Researcher: The target is a bacterial DUF4365 domain-containing protein, possibly one domain of it: MFDYGIDGEVEFRDNSGQPSGRKIYVQLKSGNSYLRTRRSDGREIFDVKHERHLEYWLSQPVDVFLVIRQTDERTGEQTIRWMNVTSYLKNRSDKQSRQIVFDGEPLTMKAVWTLRDDYFPRRSSS

The starting nanobody, numbered sequentially along the chain, is: QVQLQESGGGLVQAGGSLRLSCAASGRTSGIYMMAWFRQTPGKEREFVAAIDLSSGKTLYADSVKGRLTISRGNAKNTVSLQMNVLKPDDTAVYYCAALKLDSTISLDYWGQGTQVTVSS

Here is the predicted structure of the unmutated complex.
Amino acid sequence: MFDYGIDGEVEFRDNSGQPSGRKIYVQLKSGNSYLRTRRSDGREIFDVKHERHLEYWLSQPVDVFLVIRQTDERTGEQTIRWMNVTSYLKNRSDKQSRQIVFDGEPLTMKAVWTLRDDYFPRRSSS
Amino acid sequence: QVQLQESGGGLVQAGGSLRLSCAASGRTSGIYMMAWFRQTPGKEREFVAAIDLSSGKTLYADSVKGRLTISRGNAKNTVSLQMNVLKPDDTAVYYCAALKLDSTISLDYWGQGTQVTVSS
Repeated sequence: MFDYGIDGEVEFRDNSGQPSGRKIYVQLKSGNSYLRTRRSDGREIFDVKHERHLEYWLSQPVDVFLVIRQTDERTGEQTIRWMNVTSYLKNRSDKQSRQIVFDGEPLTMKAVWTLRDDYFPRRSSS
Repeated sequence: QVQLQESGGGLVQAGGSLRLSCAASGRTSGIYMMAWFRQTPGKEREFVAAIDLSSGKTLYADSVKGRLTISRGNAKNTVSLQMNVLKPDDTAVYYCAALKLDSTISLDYWGQGTQVTVSS
């Protein structure tokens, strides 16, 4: 099956529970084999097999977040981190690389709230 | 999809204690983190505490460290916030929140909030 890299979407709700029209797309990767440690600098790397996957992410009308869920095989503990891959691809210097330096932060309620808050403009008038 | 119900708010004198509870119901499969936020009138909503439901690992805002304790409840997808040595500036509406990964509609869910009022 040919996976184009969008598993779902998240539309932020306003404080009254109504759709806000502000959303992101999400690509979830669950497993311990999606990130490798690059020997030269110790960075975690997400390898993209085909250049068209990068192009597909960049063509989306909203930002795409890459979510990586890893499970410690010994303890069963999960680590869930996420990264705005659209912003990363737009801002990186080597536009042709199929390696994504994964610098994702833990996916926590604080992180989601911070992101949601950026999508609701603040009014300075009172 | 997911409903959150807070309870335990009320009026308390400074130096007192309250215990807030929150239970998730509905399509709760995939919830992995629950949290408390609070909001005072005229201010931005602020993070208070969060807990990973599987590991029990916690995270606290610096402003509440040592006085407020988040813990998992006895029932699945239930958390509580033990609030000790309460101060008037702890007066706020306290919101329960949940983070669910296996949803295609929303990552986060919110309760309606419960009022905590600390009199001096």

Modeller: All structures and binding effects here are computed predictions, not measurements.

Researcher: What does L101->W/D108->N do? In CDR3, L101 packs against the target's L28, R69 and I80, and D108 against its M109 and V112.

Modeller: That design is predicted to bind much more weakly than the start. It finds no reliable pose, so there are no contacts to explain why.

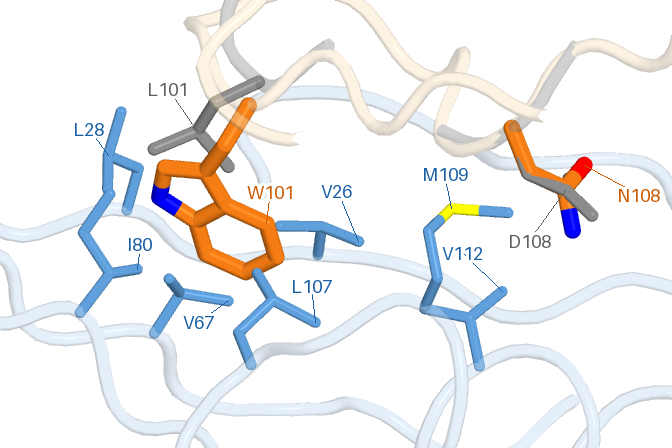
L101->W/D108->N overlaid on the starting pose near target L28, I80 and M109, with old side chains gray, new ones orange and target residues blue. These views use one predicted model apiece and draw its polar contacts as dashes; the text counts only contacts that most of the models share.

Researcher: And L107->F/D108->E? The binder's L107, also in CDR3, rests on target V10.

Modeller: Predicted binding is weaker. F107 reaches target V10, F12 and V112, but E108 keeps only V112. Losing contact with M109 may outweigh the ring's extra packing.

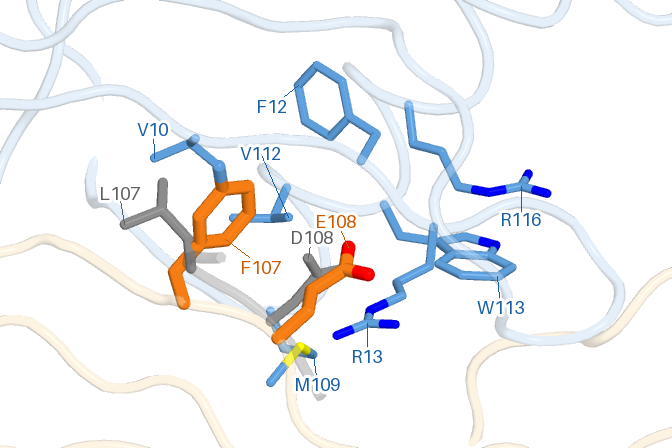
L107->F/D108->E beside target V10, F12, M109 and V112.

Researcher: What about T104->Q/S106->L? These CDR3 residues only graze the target, T104 at D7 and E9, and S106 at V10 and E11.

Modeller: It is predicted to bind far more weakly, with no dependable pose. Larger side chains may crowd the loop against that target strand.

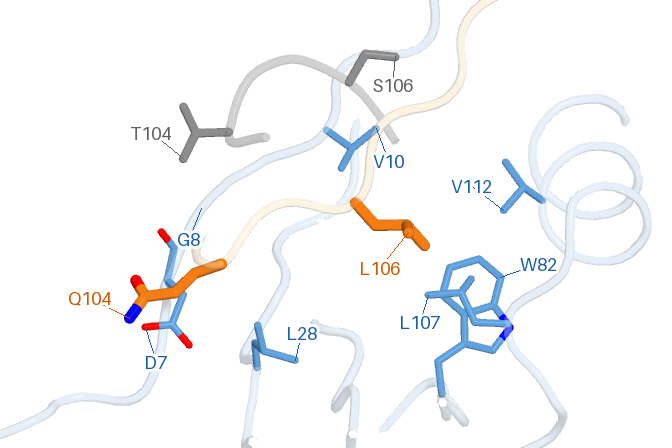
T104->Q/S106->L overlaid on the starting pose near target D7, G8 and V10.

Researcher: Suppose the only substitution is D108->S, at the contact with target M109 and V112?

Modeller: Much weaker binding is predicted, and the pose becomes uncertain. Serine may be too short to maintain that packing.

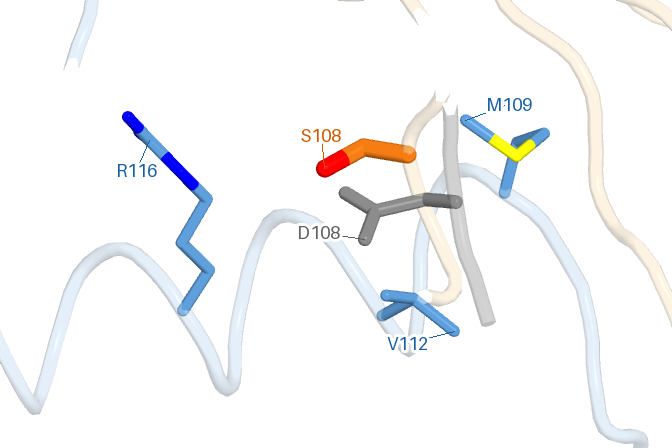
D108->S overlaid on the starting pose near target M109, V112 and R116.

Researcher: How does M33->E/L101->W fare? M33, in CDR1, lies against target T108, and L101 against target L28, R69 and I80.

Modeller: This design is predicted to bind more tightly and becomes the parent. E33 keeps T108 and adds a hydrogen bond to the target's M109 backbone, while W101 packs against target S30, R69 and I80. The new bond and the broad ring could both help, though neither is isolated.

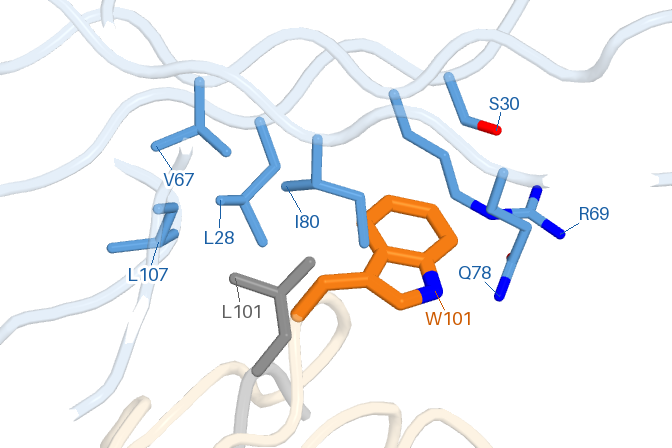
L101->W among target L28, S30, R69 and I80.

Researcher: From that parent, what of E33->A/I105->L? E33 holds target T108 and M109, while I105 in CDR3 brushes target E9.

Modeller: The pair is predicted to bind much more weakly, without a credible pose. Alanine cannot make glutamate's hydrogen bond, but leucine may share the blame.

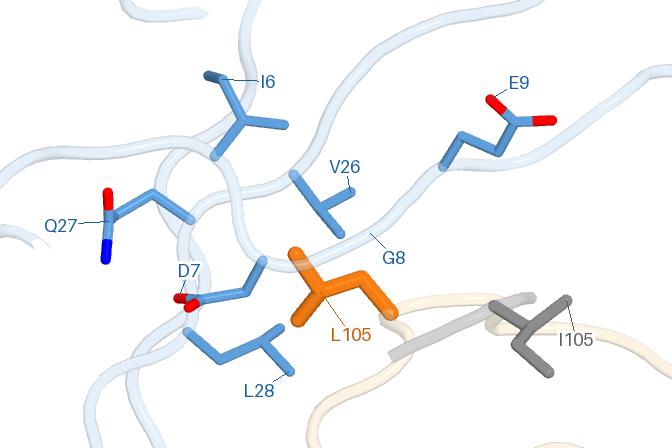
I105->L overlaid on the parent's pose near target E9, V26 and L28.

Researcher: And A35->E, where the CDR1 alanine sits against target M109?

Modeller: Predicted binding is far weaker, and no pose is convincing. A larger, charged side chain probably fits poorly against that hydrophobic methionine.

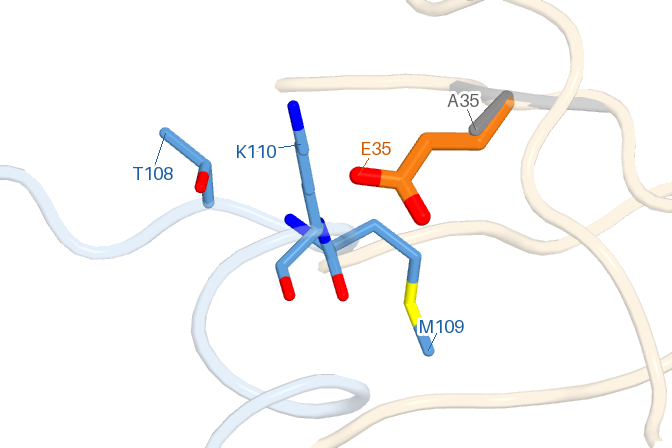
A35->E overlaid on the parent's pose near target T108, M109 and K110.

Researcher: What happens with I105->G, at that light contact with target E9?

Modeller: It is predicted to bind more tightly, so it is the new parent. G105 forms a backbone-to-backbone hydrogen bond with E9. Elsewhere, binder W101 gains target V67, and binder E44 forms a salt bridge with target R116. Glycine's small size and flexibility may let the loop settle against the target strand.

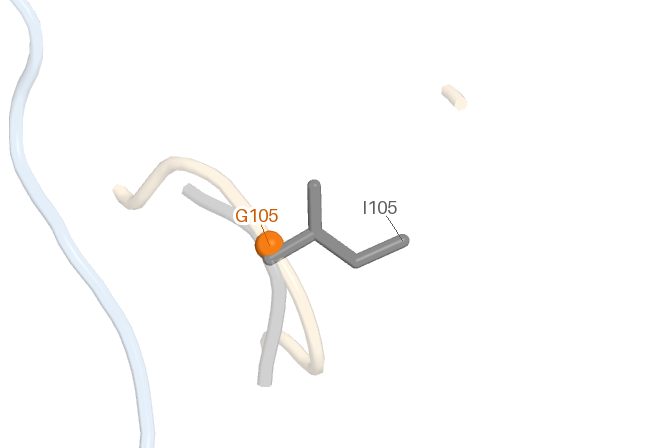
I105->G, with no target residue close enough to be drawn.

Researcher: What about L107->K/D108->L? In this parent, binder L107 pairs its backbone with target E9 and packs against target V10 and V26, while D108 touches target M109.

Modeller: The design is predicted to bind much more weakly. L108 still meets M109, but K107 has no stable contact, and binder W101 loses target K29 and S30. Lysine's charge likely suits the valine patch poorly.

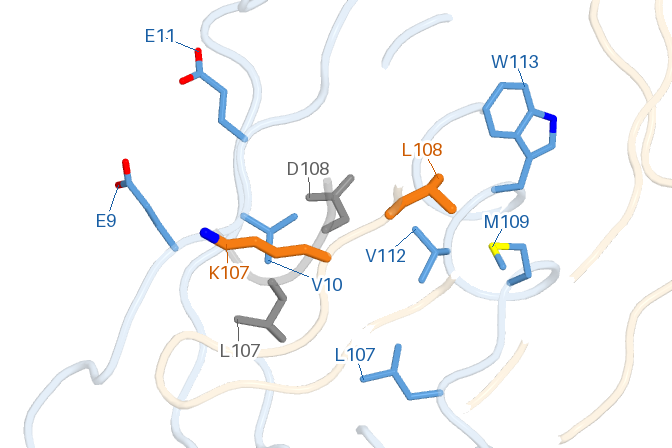
L107->K/D108->L near target E9, V10 and M109.

Researcher: And L107->K/D108->W, replacing the same residues?

Modeller: Far weaker binding is predicted here too, now without a reliable pose. Lysine is the shared suspect, though tryptophan's bulk could also interfere.

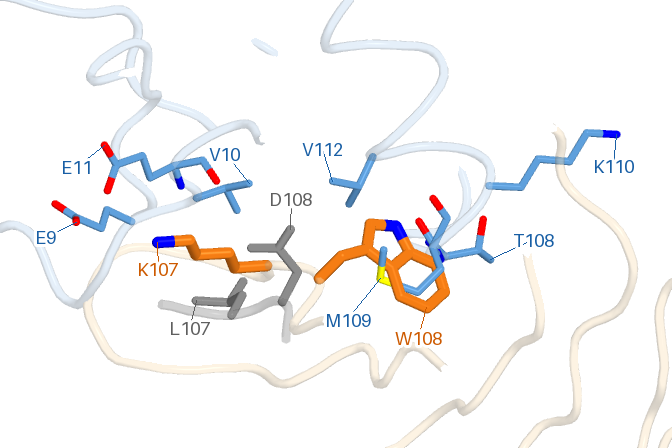
L107->K/D108->W overlaid on the parent's pose near target E9, V10 and M109.

Researcher: How about Y32->L/S106->K? Y32 in CDR1 packs against target I80 and hydrogen-bonds to the target's L107 backbone, and S106 skims target E9, V10 and E11.

Modeller: It is predicted to bind more weakly. L32 retains I80 but loses target L107, and K106 only grazes E9, forming no salt bridge despite the acidic neighbours. Leucine may lack the ring's reach.

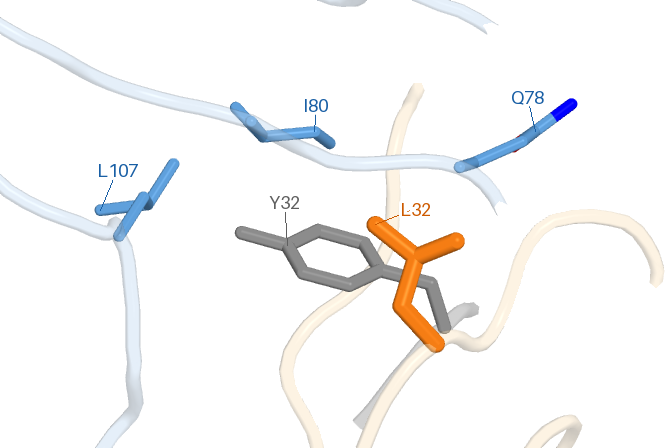
Y32->L beside target Q78, I80 and L107.

Researcher: What does G105->Q do, given glycine's backbone bond to target E9?

Modeller: Predicted binding is weaker. Q105 makes only glancing contact with E9, and the bond is gone. Like isoleucine, glutamine may keep the backbones from pairing here.

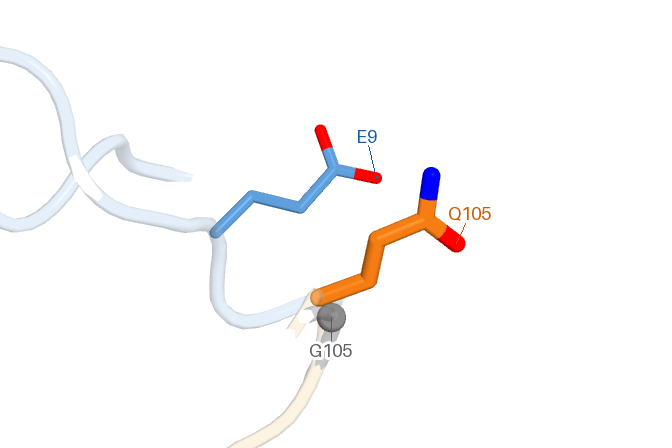
G105->Q next to target E9.

Researcher: And E33->V, where glutamate touches target T108 and bonds to the M109 backbone?

Modeller: That design is predicted to bind much more weakly. V33 loses T108 and scarcely reaches M109. Valine is shorter than glutamate or methionine and cannot accept the hydrogen bond, which probably explains the drop.

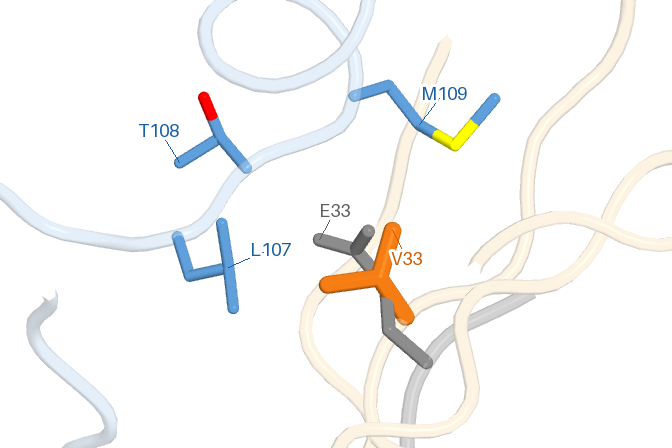
E33->V near target L107, T108 and M109.

Researcher: What about E33->A alone, at the same site?

Modeller: Much weaker binding is predicted, with no trustworthy pose. Alanine thus does the damage without I105->L, again suggesting that this position needs reach.

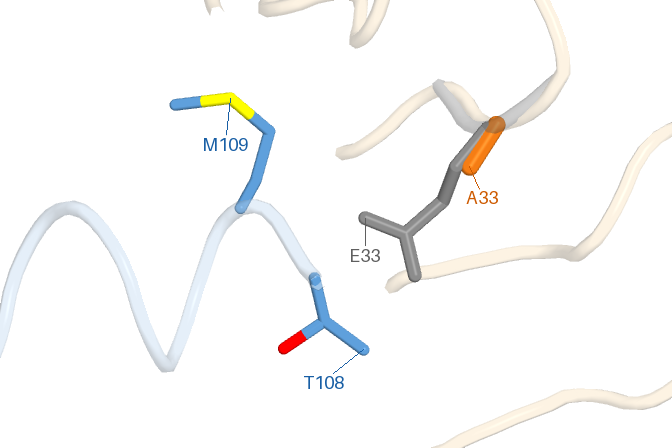
E33->A overlaid on the parent's pose near target T108 and M109.

Researcher: How does L99->I/L107->W fare? L99 in CDR3 packs against target L107, T108 and M109, while the binder's L107 holds target E9, V10 and V26.

Modeller: It is predicted to bind far more weakly and lacks a settled pose. Isoleucine's earlier branch or tryptophan's size could disturb the fit.

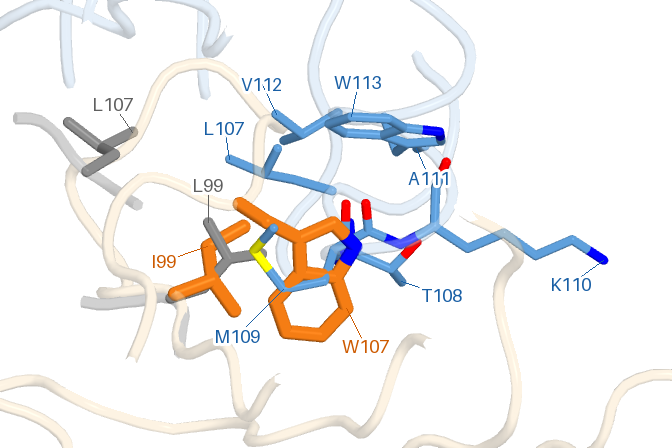
L99->I/L107->W overlaid on the parent's pose near target L107, T108, M109 and V112.

Researcher: And Y32->F/D108->N? Y32 contacts target I80 and the target's L107 backbone, and D108 contacts target M109.

Modeller: Tighter binding is predicted, making this the parent. F32 gives up the hydrogen bond but packs against both I80 and L107. N108 keeps M109, adds target V10 and hydrogen-bonds to the target's E11 backbone. A neutral amide may suit this acidic strand better than aspartate, though the credit cannot be divided. W101 and N108 fare badly together in the starting design, so their surroundings evidently matter.

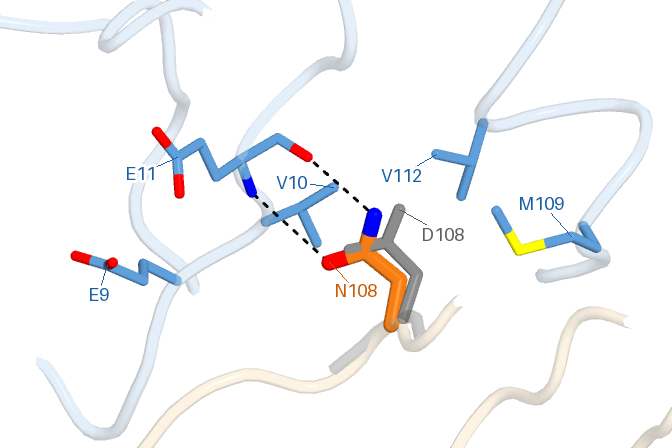
D108->N beside target V10, E11 and M109.

Researcher: What about F32->L/D52->L? F32 lies against target I80 and L107, and D52 in CDR2 just brushes target Q78.

Modeller: This design is predicted to bind more weakly. L32 again keeps only I80, and L52 finds no lasting contact. That fits a preference for a ring at binder position 32, although leucine never appears there alone.

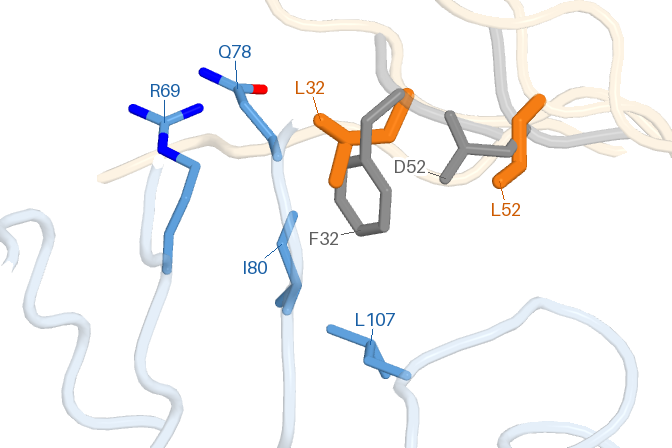
F32->L/D52->L near target Q78, I80 and L107.

Researcher: Which design is best overall?

Modeller: The one carrying Y32->F/M33->E/L101->W/I105->G/D108->N. It has a confidently modelled interface and is predicted to bind much more tightly than the start: QVQLQESGGGLVQAGGSLRLSCAASGRTSGIFEMAWFRQTPGKEREFVAAIDLSSGKTLYADSVKGRLTISRGNAKNTVSLQMNVLKPDDTAVYYCAALKWDSTGSLNYWGQGTQVTVSS

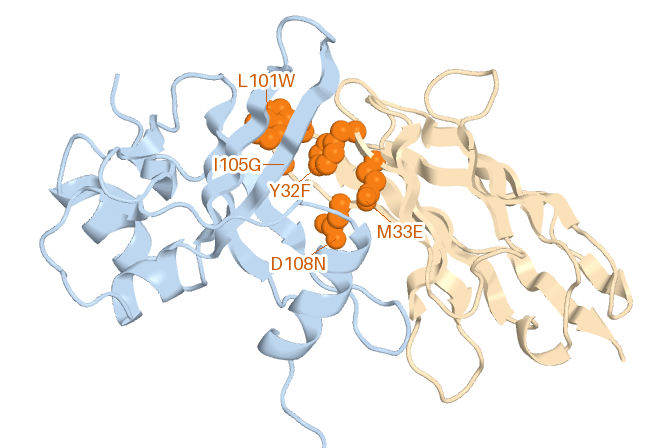
The final complex, with the target pale blue, the binder pale orange and side chains that differ from the start as orange spheres.

Researcher: What does this target want from a binder?

Modeller: The predictions favor largely hydrophobic cover for the target's M109 and W113. Binder A35, F37, A97, L99 and W110 surround M109, while F37, R45 and W110 meet W113. Nearby, position 33 does best with a long side chain able to bond to the M109 backbone, such as glutamate. Around target I80, the favored designs place aromatic rings at binder positions 32 and 101.

Along the target's E9 to E11 strand, they favor backbone pairing, with glycine at binder position 105 and leucine at 107, which also packs against target V10 and V26. Asparagine fits at 108 in this setting.

The clearest things to avoid are alanine or valine at binder position 33, glutamate at 35, glutamine at 105 and serine at 108. Larger residues at 104 and 106, and lysine or aromatics at 107, also look unfavorable, though that evidence comes only from paired substitutions.